The binder covers a mixed surface of strands, loops and a short helical stretch on a KOW domain-containing protein from Burkholderiaceae, where hydrophobic side chains lie beside polar groups and exposed backbone.

Target sequence: MASKSGDEVKVGDTLIVGFNGGIAQVKALRPYQGQLLELMGEGTQIASFHGTPAEMTLCAKSVFNVA

Starting minibinder, 79 residues: MSVVEEVKEALRKIRKNASKADKKRVDDIIKELDRNEHKMKPSFIKKLRGLLNELKNSPEMFSVILSDLSELLKFVAAQ

The two are predicted to dock like this:
């Protein structure tokens, strides 16, 4: 199991998540521009995924598990 | 009613019509709110209030707001 910070996640990565049966493949990424940007850090992104309407904030200071 | 309780109530309302996956996300966030409420400094309460306002004003964005809550709670837990 590999891990990446939220800013290192790329389109096509498959993340271990708490929804969608436990995994979700990143479909698109956009810059986070919400109210927590200063806390979360530069490079924070929002991911959308194949097969689910759910979206996820990829905090630059958080680690995400990549399958 | 505290800000934490207001957030939980708003989440419960959204939960009613949410997908099965988003229901689980809501339930996990409520558990983390309960676990970490005693550690919430005023700066975190202010941010939580801001997310609550977003949830009320832009309910269509709830999936991102749930993720923002989850990330905020990681900071609370880590302090």
């Amino acid at each position: 199991m590999a891990s990446k910070s939220g800013d290192e996640v790329k389109v096509g990565d498959t993340l271990i998540v708490g929804f969608n049966g436990g995994i979700a493949q990143v479909k698109a990424l956009r810059p986070y521009q919400g109210q927590l940007l200063e806390l979360m850090g530069e490079g924070t992104q929002i991911a959308s995924f194949h097969g689910t309407p759910a979206e996820m904030t990829l905090c630059a200071k958080s680690v995400f598990n990549v399958a | 009613m505290s800000v934490v309780e207001e957030v939980k109530e708003a989440l419960r309302k959204i939960r009613k019509n949410a997908s099965k996956a988003d229901k689980k996300r809501v339930d996990d966030i409520i558990k983390e709110l309960d676990r970490n409420e005693h550690k919430m400094k005023p700066s975190f309460i202010k941010k939580l209030r801001g997310l609550l306002n977003e949830l009320k004003n832009s309910p269509e964005m709830f999936s991102v707001i749930l993720s923002d809550l989850s990330e905020l709670l990681k900071f609370v837990a880590a302090q």

Binder helix 4 runs along target Glu55 to Ser62 and reaches Tyr32, Leu39 and Met40. Helix 3 meets target Gln35, Leu36 and Leu39, while helix 2 rests against Phe19. All structures and outcomes here are computed, and none of these binders has been made or assayed. Each candidate is built from, and compared with, the best design so far, called the reference.

## Candidate 1

L51V+D68E+F75L ranks far lower than the starting design. Originally, binder Leu51 lies against target Gln35 and Leu36, Asp68 hydrogen-bonds to Tyr32 and Thr57, and Phe75 covers Leu39, Met40, Cys59 and Lys61. The candidate cannot be placed reliably on the target, so its contacts are unknown and no single substitution can be blamed.

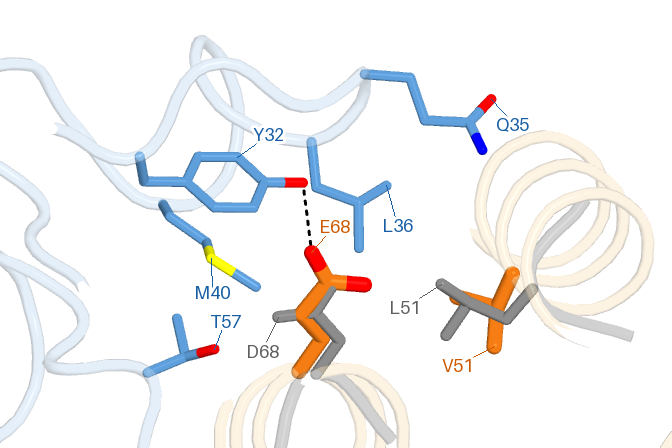
D68E and L51V near target Tyr32, Gln35, Leu36 and Thr57, with old side chains gray, new ones orange and target residues blue. Only one of the repeated predictions is pictured each time, with dashes for its possible hydrogen bonds; only those that persist from model to model count as bonds in the text.

## Candidate 2

I14R ranks higher and becomes the reference. Neither isoleucine nor arginine at this helix 1 position keeps a contact with the target, so the interface does not explain the gain.

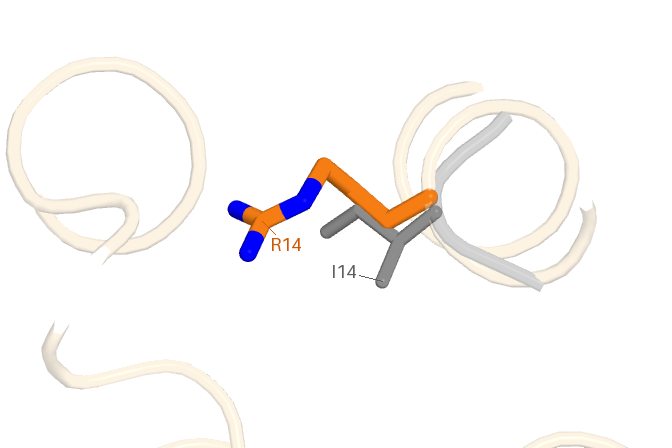
I14R, with no target residue close enough to draw.

## Candidate 3

L51D+D68T+E71D underperforms heavily in silico. The binder sits differently: Asp51 loses leucine's contact with target Gln35, and Thr68 only grazes Cys59, giving up the hydrogen bonds to Tyr32 and Thr57. Binder Asp71 bonds to target Thr57, whereas Glu71 reached Ser62. The loss may reflect this whole rearrangement.

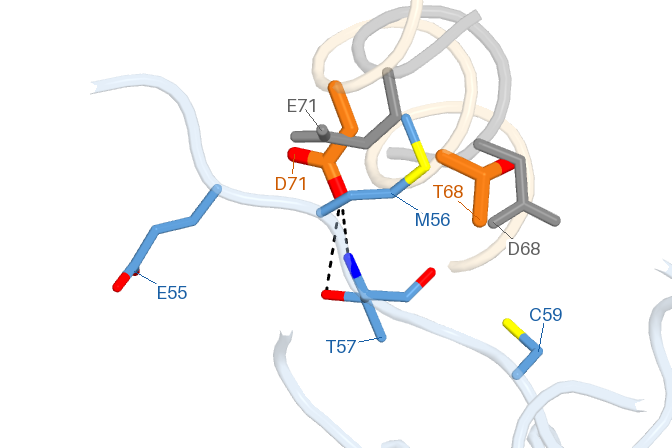
E71D and D68T near target Glu55, Met56, Thr57 and Cys59, with the old binder laid onto the new pose.

## Candidate 4

E71L+K74R, both in helix 4, ranks far worse. Leu71 stays against target Met40 and Cys59 and adds Thr57, but cannot form glutamate's hydrogen bond to Ser62. Binder position 74 only brushes Ser62 either way, while Phe75 loses target Cys59 and Lys61. Leucine may suit this partly polar site poorly, though its effect is not isolated.

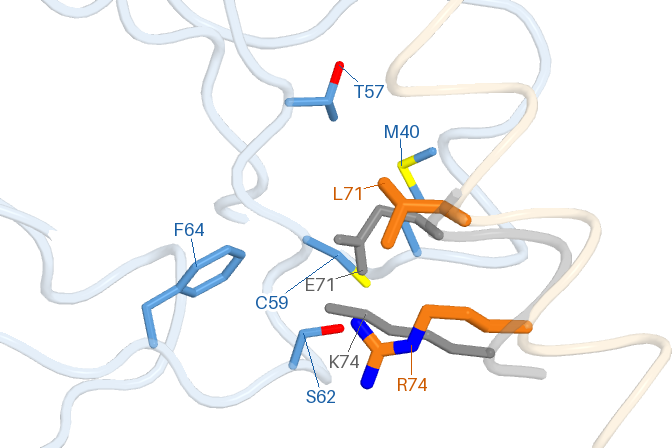
E71L and K74R with target Met40, Thr57, Cys59 and Ser62.

## Candidate 5

E71N ranks about level with the reference, which is retained. Binder Asn71 keeps target Met40, loses Cys59 and Ser62, and hydrogen-bonds to the Thr57 backbone. Neither the negative charge nor the Ser62 bond appears essential, at least when another polar contact is available.

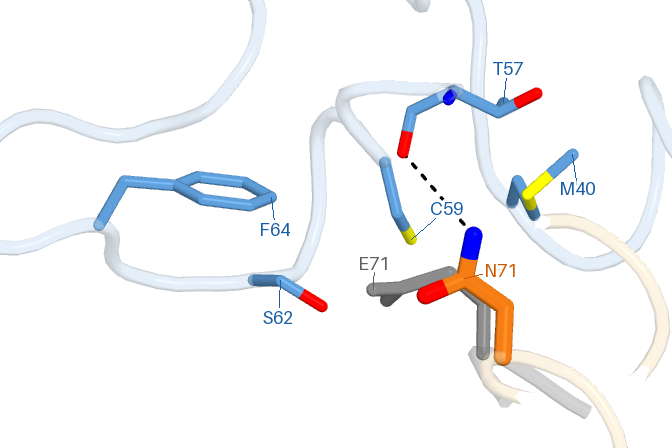
E71N with target Met40, Thr57, Cys59 and Ser62.

## Candidate 6

I29V+N53D outperforms the reference by a wide margin in silico and is carried forward alongside I14R. Binder positions 29 (helix 2) and 53 (helix 3) make no lasting target contact before or after. An effect on the binder's own packing or charge is possible, but the contacts offer no explanation.

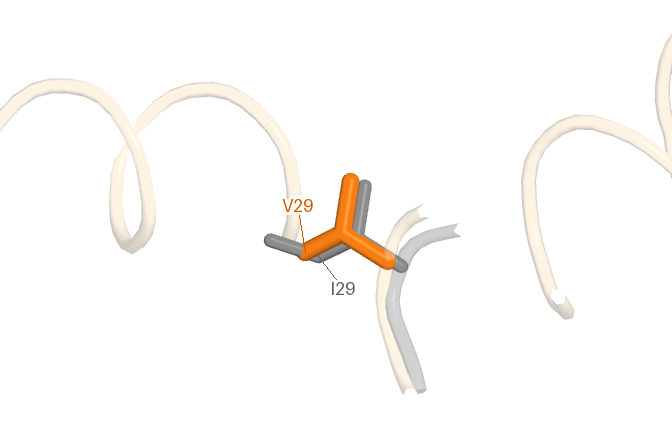
I29V, with no target residue within drawing range.

## Candidate 7

E54K ranks lower. In binder helix 3, Glu54 hydrogen-bonds to target Gln35, which lysine scarcely reaches. A carboxylate can accept a hydrogen bond from glutamine and a charged amine cannot, so the lost bond is a plausible cause, as is the charge reversal.

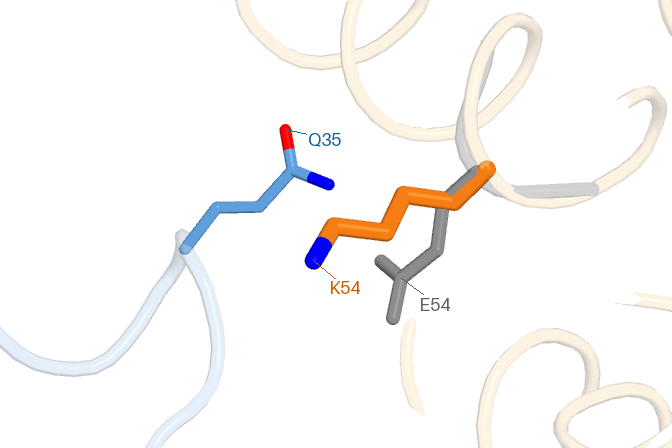
E54K beside target Gln35.

## Candidate 8

With F75M, the design ranks worse. In this reference, binder Phe75 spans target Leu39, Cys59 and Lys61. Methionine keeps Leu39 and picks up Met40 but lets go of the other two, suggesting that a flexible chain covers this patch less well than a broad ring.

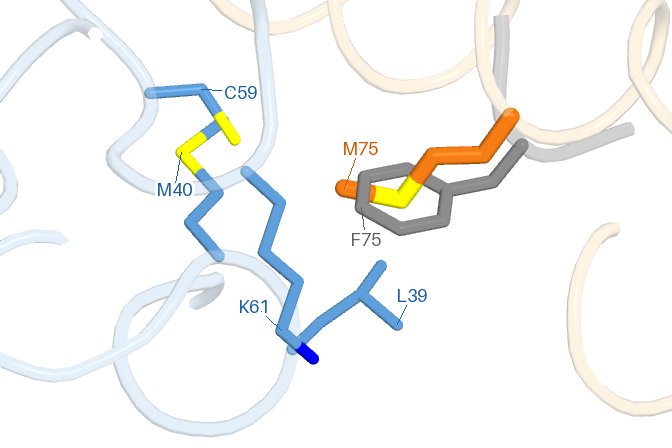
F75M with target Leu39, Met40, Cys59 and Lys61.

## Candidate 9

D22L+S63N+F75L ranks far lower. Binder position 22 loses a faint contact with target Ala54, Asn63 lacks serine's hydrogen bond to the Glu55 backbone, and Leu75 holds Leu39 and Lys61 but not Cys59.

Elsewhere, binder Lys47, Leu51 and Val64 part from target Leu39, Leu36 and Ile46, respectively. New contacts, from binder Phe44 to Leu39 and from Ser67 and Glu71 to Thr57, apparently do not offset this widespread disruption.

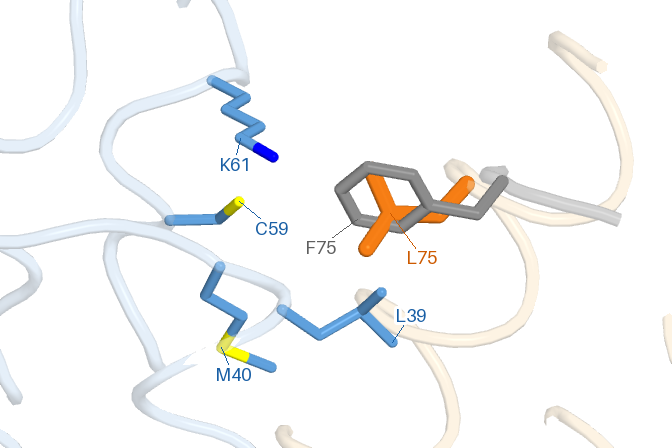
F75L with target Leu39, Met40, Cys59 and Lys61.

## Candidate 10

E71R underperforms sharply in silico. Arginine preserves the contacts with target Met40 and Cys59 and even the bond to Ser62. Nearby, binder Asp68 gains target Leu36, while Phe75 loses Lys61. Since neutral asparagine is tolerated here, the likely trouble is added bulk or a positive charge near target Lys61. Keeping the same partners does not guarantee the same rank.

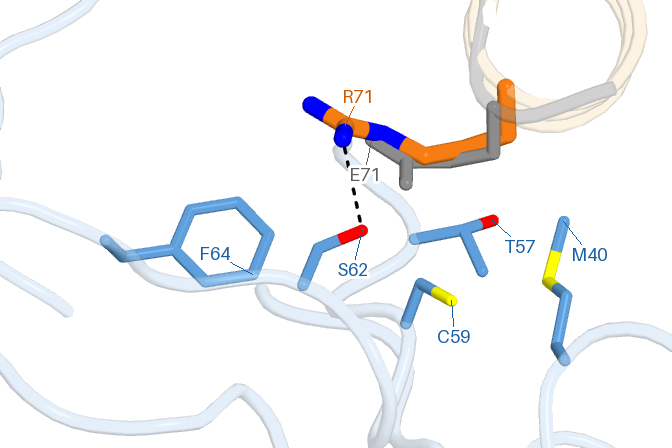
E71R with target Met40, Cys59, Ser62 and Phe64.

## Candidate 11

H38K+S58K+L69I ranks better, and all three substitutions join the reference. They lie in helix 2, a loop and helix 4, and none of these positions engages the target consistently, before or after. Binder Ser19 now meets target Pro53, and Glu54 adds packing against Gln35. A subtle change in seating may be responsible, but it cannot be traced to one substitution.

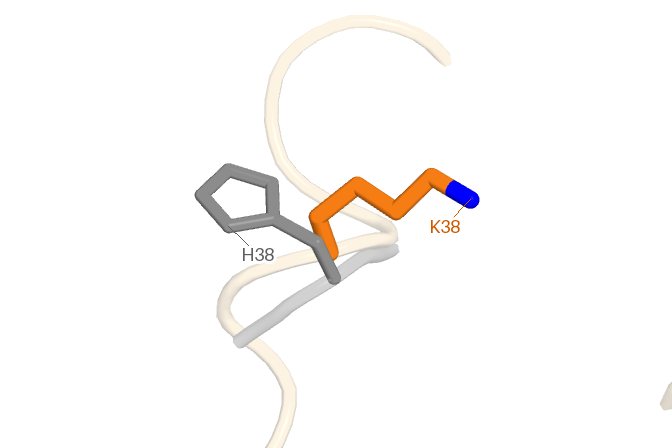
H38K, with no target residue near enough to show.

## Candidate 12

F75I ranks lower than the new reference. Binder Ile75 retains only target Leu39, losing Cys59 and Lys61. As with methionine, hydrophobicity alone seems insufficient without the reach of the ring.

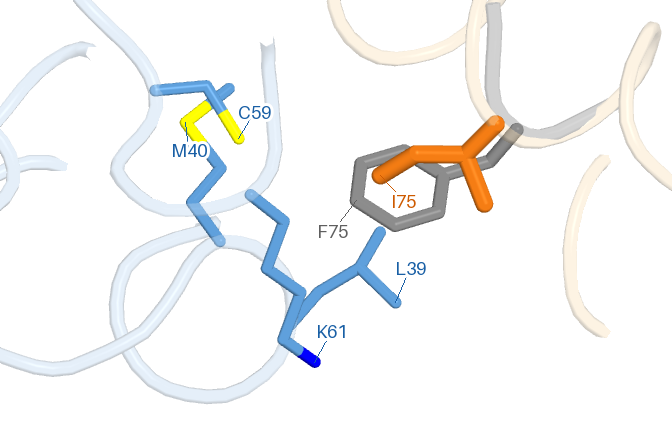
F75I with target Leu39, Met40, Cys59 and Lys61.

## Candidate 13

G50S leaves the ranking essentially unchanged and is not kept. The backbone of binder Gly50 hydrogen-bonds to target Gln35. Serine makes only a glancing contact there, and binder Leu51 also loses Gln35. These helix 3 contacts seem dispensable while the rest of the interface holds.

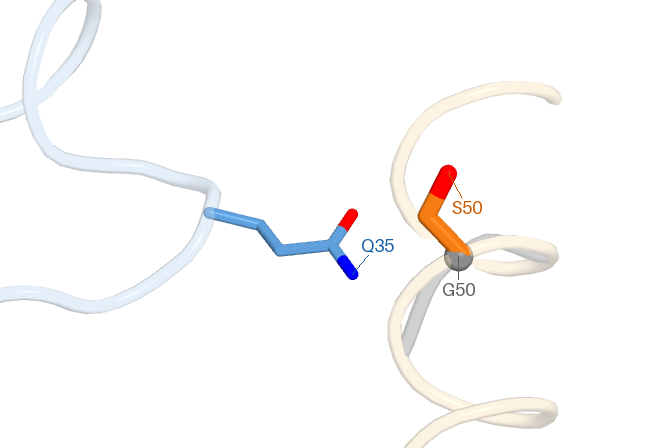
G50S beside target Gln35.

## Candidate 14

E54L+E71R ranks much worse. Binder Leu54 gives up glutamate's hydrogen bond and hardly meets target Gln35. Arg71 lies against target Met40, Cys59 and Phe64 without bonding to Ser62, and binder Ser67 loses its packing against Thr57. E71R already causes a large drop alone, so the share due to E54L is unclear.

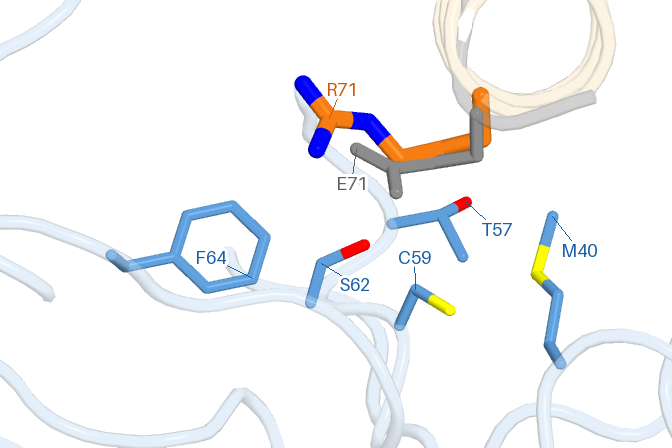
E71R with target Met40, Thr57, Cys59, Ser62 and Phe64.

## Candidate 15

R25K underperforms in silico. From binder helix 2, Arg25 rests on target Phe19 and hydrogen-bonds to the Glu55 backbone. Lysine sustains neither contact, and binder Glu54 loses its packing against Gln35. Because the charge is unchanged, arginine's longer reach and flat guanidinium group are probably what matter.

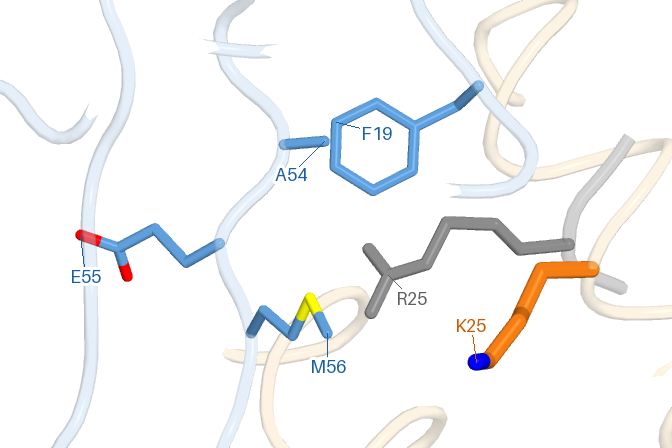
R25K with target Phe19, Ala54, Glu55 and Met56.

## Candidate 16

L51Q+M61D ranks on a par with the reference and is not adopted. Binder Gln51 keeps target Leu36 but loses Gln35, as does the Gly50 backbone. In a binder loop, Asp61 drops methionine's marginal contact with target Arg30. Glutamine's methylene groups may stand in for leucine against Leu36.

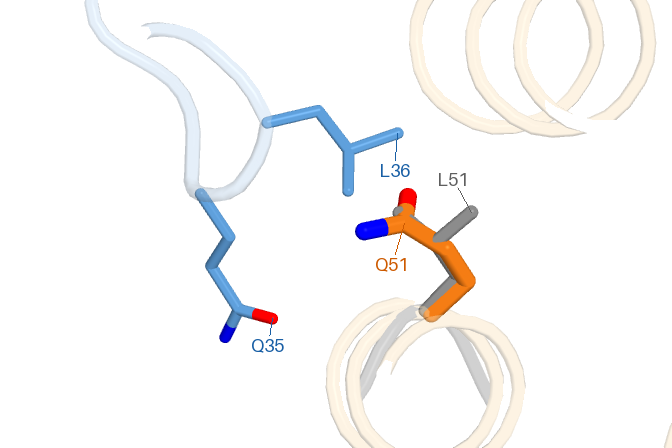
L51Q with target Gln35 and Leu36.

## Candidate 17

D22Q+G50S+L51S ranks lower. Binder position 22 skims target Ala54 as before. Ser50 lies against target Gln35 in place of glycine's backbone bond, while Ser51 and the Lys47 backbone gain hydrogen bonds to it. However, position 51 leaves target Leu36, binder Glu54 loses Gln35, and Ser19 loses Pro53. G50S alone is neutral, so shortening Leu51 is a reasonable suspect, though not an isolated one.

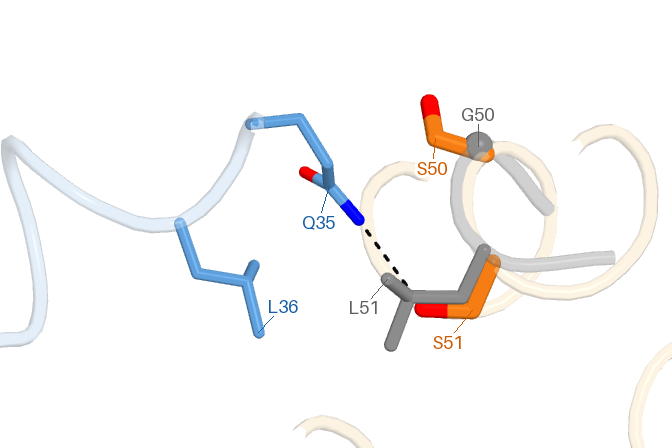
L51S and G50S with target Gln35 and Leu36.

## The resulting design

The best design overall is candidate 11, which carries I14R+I29V+H38K+N53D+S58K+L69I. It ranks far higher than the start, and its interface is predicted with confidence.

Its sequence: MSVVEEVKEALRKRRKNASKADKKRVDDVIKELDRNEKKMKPSFIKKLRGLLDELKNKPEMFSVILSDISELLKFVAAQ

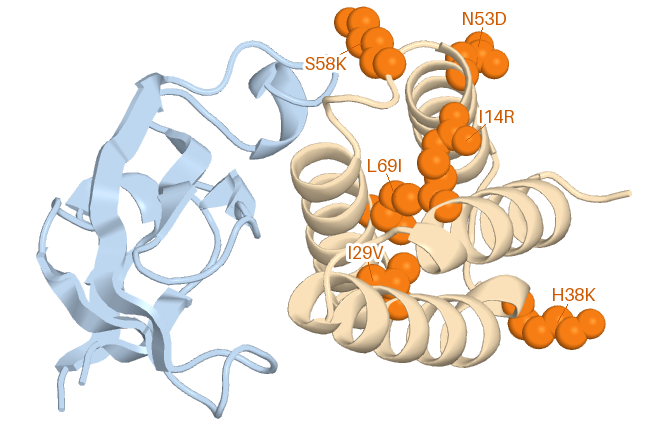
The whole final complex, with the target pale blue, the binder pale orange and side chains that differ from the start as orange spheres.

## What this target wants from a binder

The predictions favor preserving the contacts of binder helix 4. Position 75 does best with phenylalanine, whose ring spans target Leu39, Cys59 and Lys61, and position 71 suits a hydrogen-bonding glutamate or asparagine. Asp68 bonds to target Tyr32 and Thr57, and Ser63 to the Glu55 backbone, although both are changed only in combinations. Binder Val64 and Ser67 also line this face but are never varied.

On the flanking helices, the predictions favor Arg25 against target Phe19 and Glu55, Glu54 as a partner for Gln35, and probably a side chain at position 51 long enough to reach Leu36. They disfavor arginine at binder position 71, lysine at 25 or 54, methionine or isoleucine at 75, and replacing several central contacts at once. Every substitution carried forward lies outside the direct contacts, so the favored approach is to keep the binding face and vary the scaffold around it.